Side-chain swaps in a minibinder against an HpcH/HpaI aldolase/citrate lyase domain-containing protein

The binder covers a surface of helices and one loop, where a hydrophobic patch is bordered by charged and polar side chains. This surface belongs to an HpcH/HpaI aldolase/citrate lyase domain-containing protein from the FCB group. All structures and binding outcomes here are computed, not measured.

Target: MRKNKLKEILKSDKPVTCGWLHIPNSWTAEVMANAGWDCVTVDMQHGLHSIETAIQMMQAISTTETVPLARSNWNIPGEIMKLLDGGAYGIICPMINTKEECESFVGACKYPPLGYRSFGPTRARVYAGRDYGDYANDEILTLAMVETQEAIENISGICSVKGLDGIFIGSGDLKLSIKANTKVVDATELFDQAVEIVLRECQQKNLMAGVWCATVKDAKKMIERGFKFIALKSDSMMLTQYAKEQASALKEGL

Starting binder: SPEAEDADQDRMQRFFKKFFKQQRRIIRRAERNGGGEEDWAEARREGEEAMREFRREMNEARAAAQ

The binder has 66 residues, so every higher number belongs to the target. Its first helix runs from Q204 to the target's loop at T182 to V185, and its second returns past L190 toward E196. Each candidate is made from the working design, the best so far, and ranked against it by predicted binding.

The first candidate is E5Q/F19Y. E5 makes a backbone hydrogen bond to Q204, and F19 rests on L190. The pair ranks lower and is dropped. Both contacts survive, but M12 loses I197 and Q13 loses E153. The tyrosine hydroxyl may suit its hydrophobic neighbour poorly, though neither swap is tested alone.

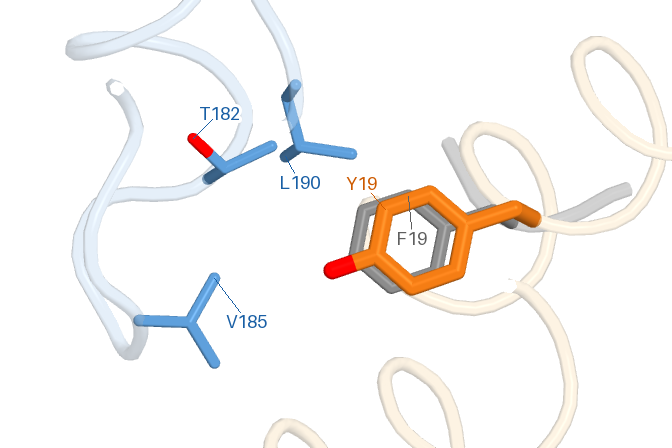
F19Y near T182, V185 and L190, with the old side chain gray, the new one orange and target residues blue. In every panel, a dashed line is a polar contact in that particular model; the text follows the consensus of the predictions, so the two can differ.

A43W changes a second-helix alanine that only grazes V184. It ranks far lower, and no reliable bound arrangement emerges. Tryptophan is probably too bulky beside the loop.

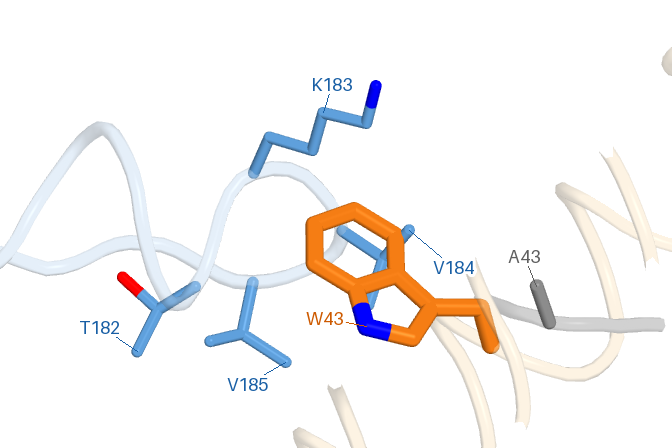
A43W overlaid on the working design's pose, beside T182 to V185.

In D6R/F20M, D6 starts out hydrogen-bonded to Q204, while F20 lies against Q149, I178, N181 and T182. This candidate ranks far higher and becomes the working design. R6 keeps the hydrogen bond and adds a salt bridge to E201, despite the nearby positive K205. M20 keeps the ring's partners except I178. The new charge pair, a more flexible fit at 20, or both could be responsible.

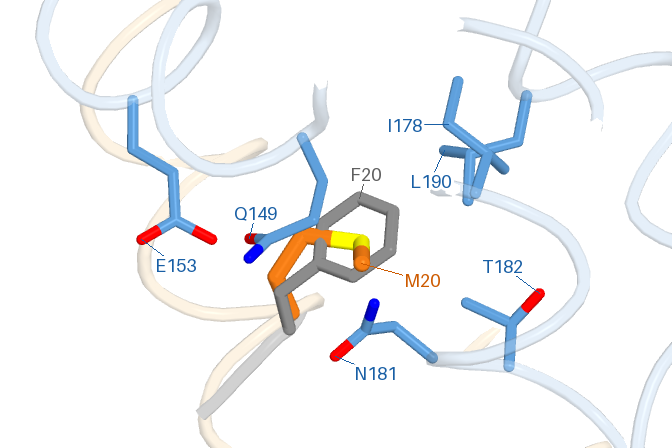
F20M among Q149, I178, N181 and T182.

Q9K/R62Y replaces two polar residues: Q9 hydrogen-bonds to E201 and the I197 backbone, while R62 bonds to Q193 and pairs with E196. The result ranks far lower. Both newcomers touch the target without making these bonds, and R6 loses its salt bridge, suggesting a disrupted polar network.

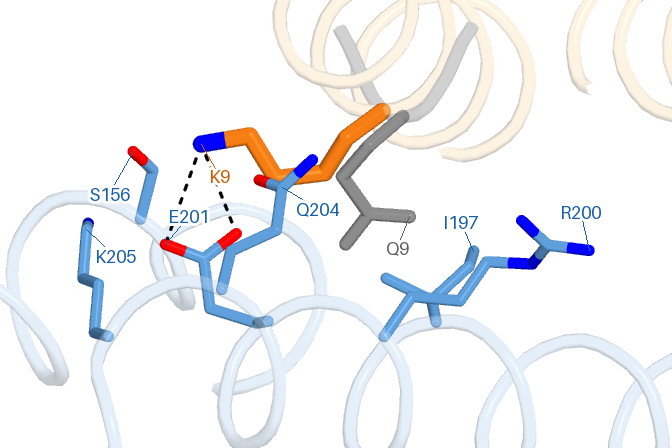
Q9K near I197, R200, E201 and Q204.

Next comes M12K/F16K. M12 leans on E196 and R200, and F16 sits among I152, E153, A194 and I197. The candidate ranks far lower, with no dependable placement on the target. Burying a charge in the largely hydrophobic site at 16 is a likely cost, though K12 may contribute.

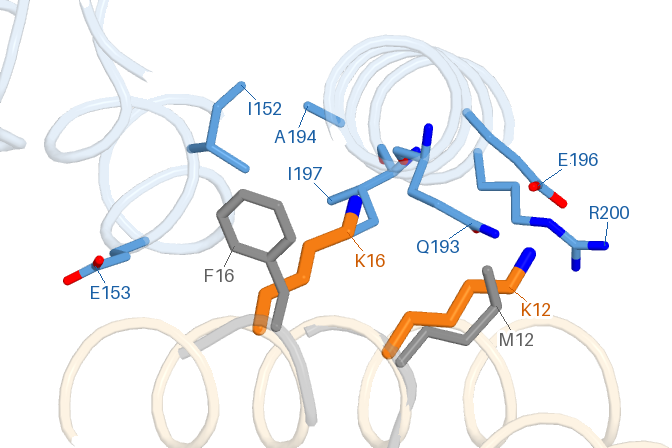
M12K/F16K overlaid on the working design's pose, near I152, A194, E196 and I197.

Q13I alters a glutamine that touches I155 and hydrogen-bonds to E201. It ranks higher and is carried forward. Isoleucine gives up the bond and stays against I155, so hydrophobic packing appears more valuable here.

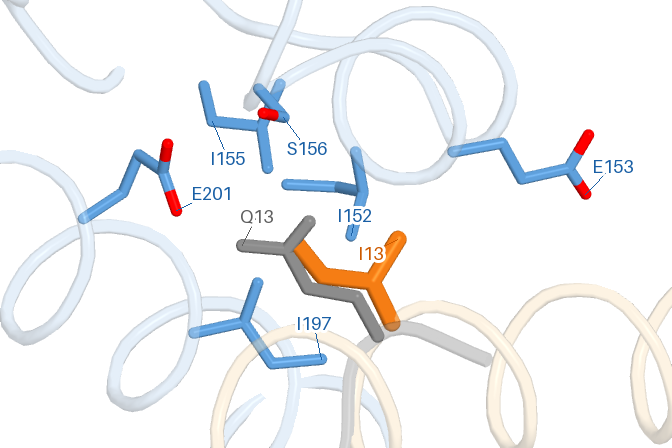
Q13I beside E153, I155 and E201.

F15A removes a first-helix ring with no lasting target contact. The ranking is essentially unchanged, and F15 stays. Alanine makes no steady contact either, consistent with a position outside the interface.

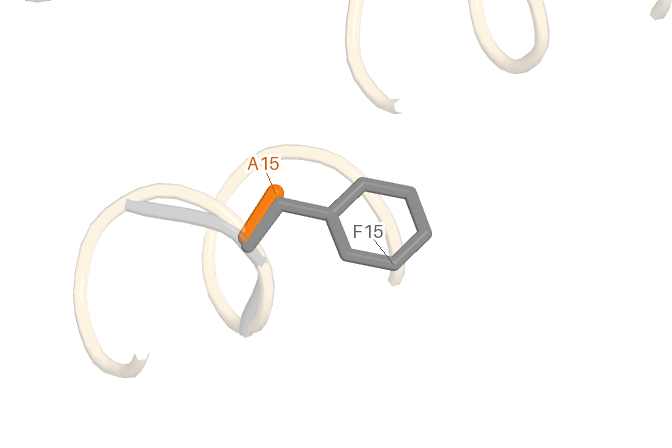
F15A, with no target residue close enough to draw.

A43L/R62Y changes the alanine near V184 and the arginine bonded to Q193 and E196. It ranks far lower. L43 still only brushes V184, Y62 trades those bonds for packing against E196 and R200, and E31 loses its salt bridge to K183. Added bulk at either site could be the cause, since R62Y is never tested alone.

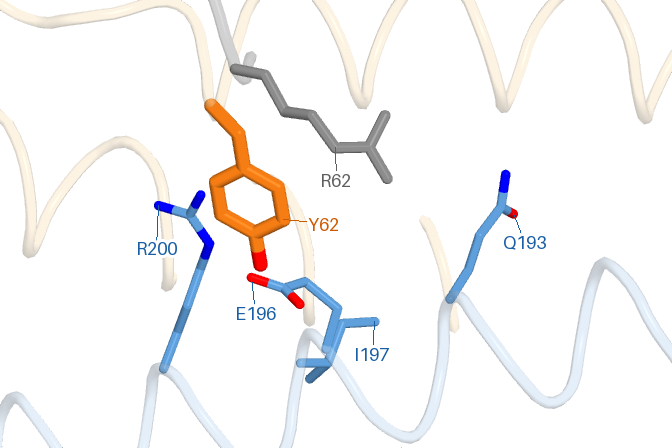
R62Y near Q193, E196 and R200.

Q23L acts on a first-helix glutamine resting against T182. It ranks about level and is not kept. Leucine also reaches V185, but the extra contact brings no evident benefit.

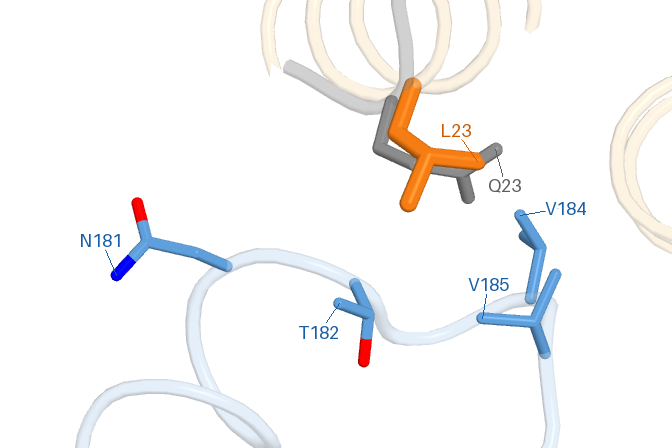
Q23L beside T182, V184 and V185.

M20N replaces the methionine lying against Q149, N181 and T182. The ranking hardly moves, so M20 remains. Asparagine hydrogen-bonds to Q149 and E153, which may offset the packing it gives up.

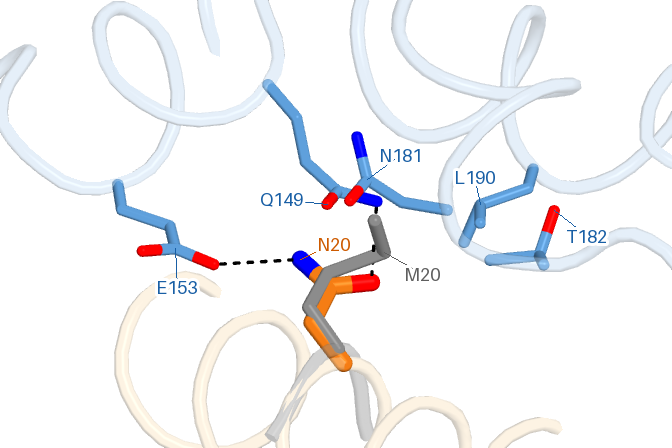
M20N among Q149, E153, N181 and T182.

R6F/F54S changes the arginine bonded to E201 and Q204, and a second-helix ring covering L190 and Q193. Together the swaps rank far lower. F6 merely rests on Q204, S54 scarcely reaches Q193, and R62 loses its hydrogen bond. Uncovering L190 is a plausible cost, alongside the lost bonds.

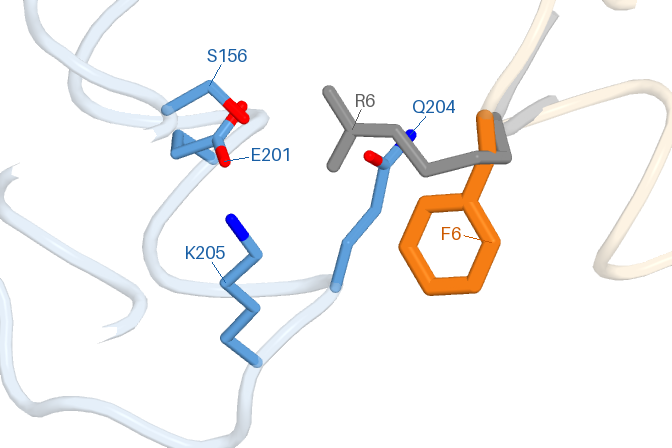
R6F near E201, Q204 and K205.

In D8A/F19V, the aspartate has no stable target contact and the phenylalanine touches L190. The pair ranks higher and joins the working design. A8 stays clear of the target and V19 only skims L190. Elsewhere E5 pairs with R200, I13 reaches E153 and E48 meets V185, while R24 loses its bridge to E153. Alanine may steady the helix, or the smaller valine may let the binder settle differently.

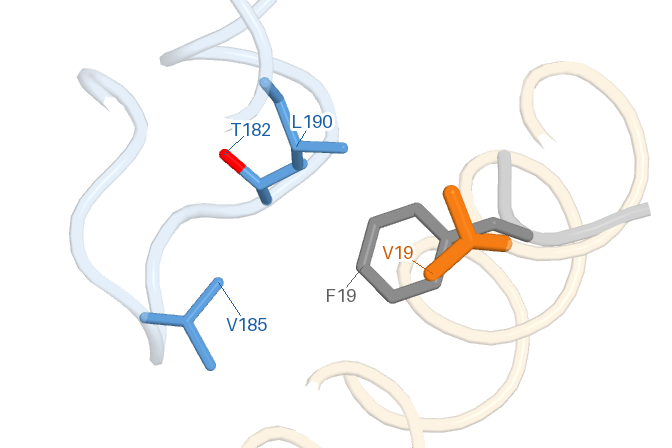
F19V beside T182, V185 and L190.

I27S shortens a first-helix side chain lying on T182 and K183. It ranks about the same and is set aside. Serine hydrogen-bonds to the K183 backbone, perhaps compensating for reduced packing.

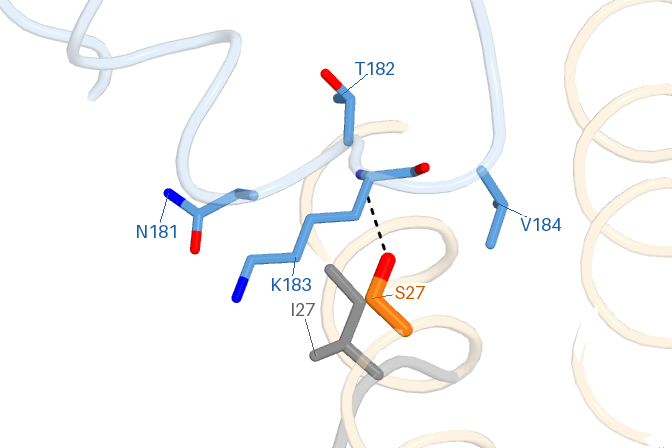
I27S along N181 to V184.

G47R/M51V alters the second helix, where G47 grazes V184 and V185, and M51 spans V185, E189 and L190. This candidate ranks lower. R47 lies along the loop and bonds to the T182 backbone, but V51 retains only L190. Lost reach at 51 or crowding at 47 may outweigh the new bond.

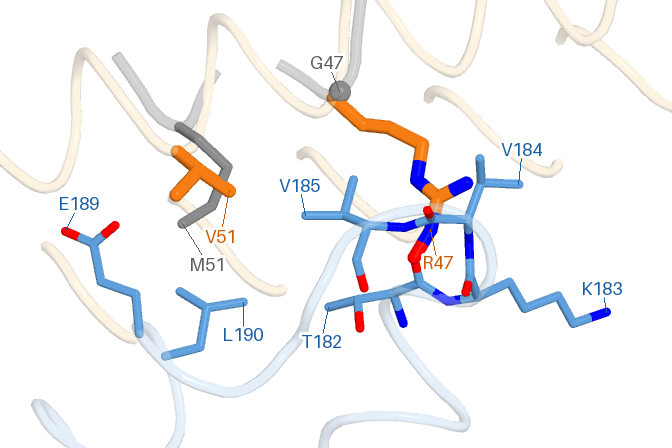
G47R/M51V near T182, V184, V185, E189 and L190.

R6M/R62A replaces the arginines paired with E201 and E196. The ranking holds about level, and the working design keeps both arginines. M6 hardly reaches Q204, A62 has no steady contact, and Q9 gains a hydrogen bond to R200. The contacts do not fully explain this tolerance, which suggests that lost salt bridges alone do not account for the earlier drops involving these positions.

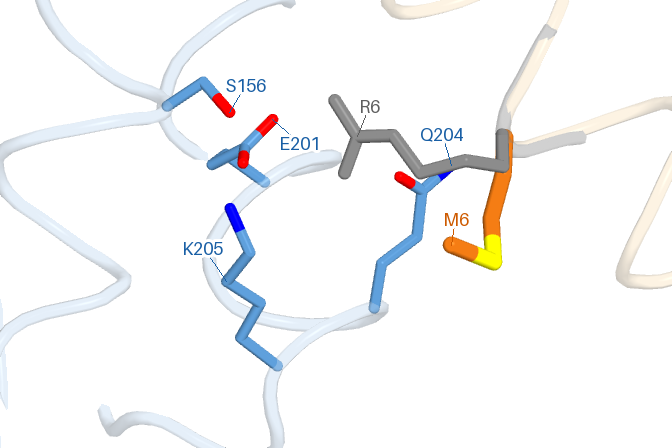
R6M near E201, Q204 and K205.

Q9S/K17R changes the glutamine bonded to I197 and E201, and a lysine resting on E153. It ranks much the same and is not adopted. S9 hydrogen-bonds to Q204 and R17 to the E153 backbone, possibly replacing what the glutamine supplies.

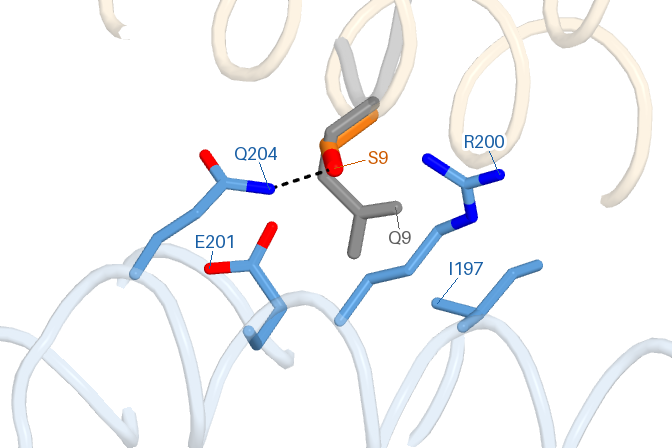
Q9S near I197, R200, E201 and Q204.

The best design overall carries D6R/D8A/Q13I/F19V/F20M. It ranks far higher than the start, and its interface is predicted with confidence.

Final binder: SPEAERAAQDRMIRFFKKVMKQQRRIIRRAERNGGGEEDWAEARREGEEAMREFRREMNEARAAAQ

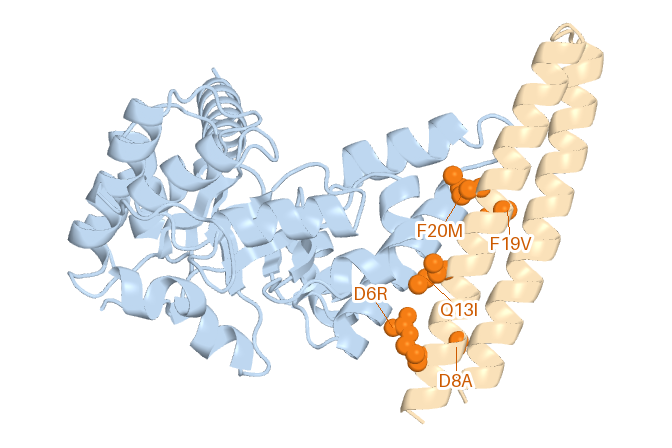
The final complex, with the target pale blue, the binder pale orange and side chains that differ from the start as orange spheres.

The predictions favor a hydrophobic centre: F16 among I152, A194 and I197, M12 beside it, isoleucine at 13 against I155, and M51 and F54 over L190. Of these, only position 13 is tested alone. They also favor valine at 19 together with alanine at 8, and a flexible residue at 20, where methionine and asparagine rank alike.

Around the rim, the favored design pairs R6 with E201, R62 with E196 and E31 with K183, while Q9 supplies hydrogen bonds. This edge tolerates some change, including the joint loss of both arginines. The swaps to avoid, on these predictions, are bulky residues at 43, lysines at 12 and 16 together, and the combinations that shrink 51 or 54 or put tyrosine at 19 or 62.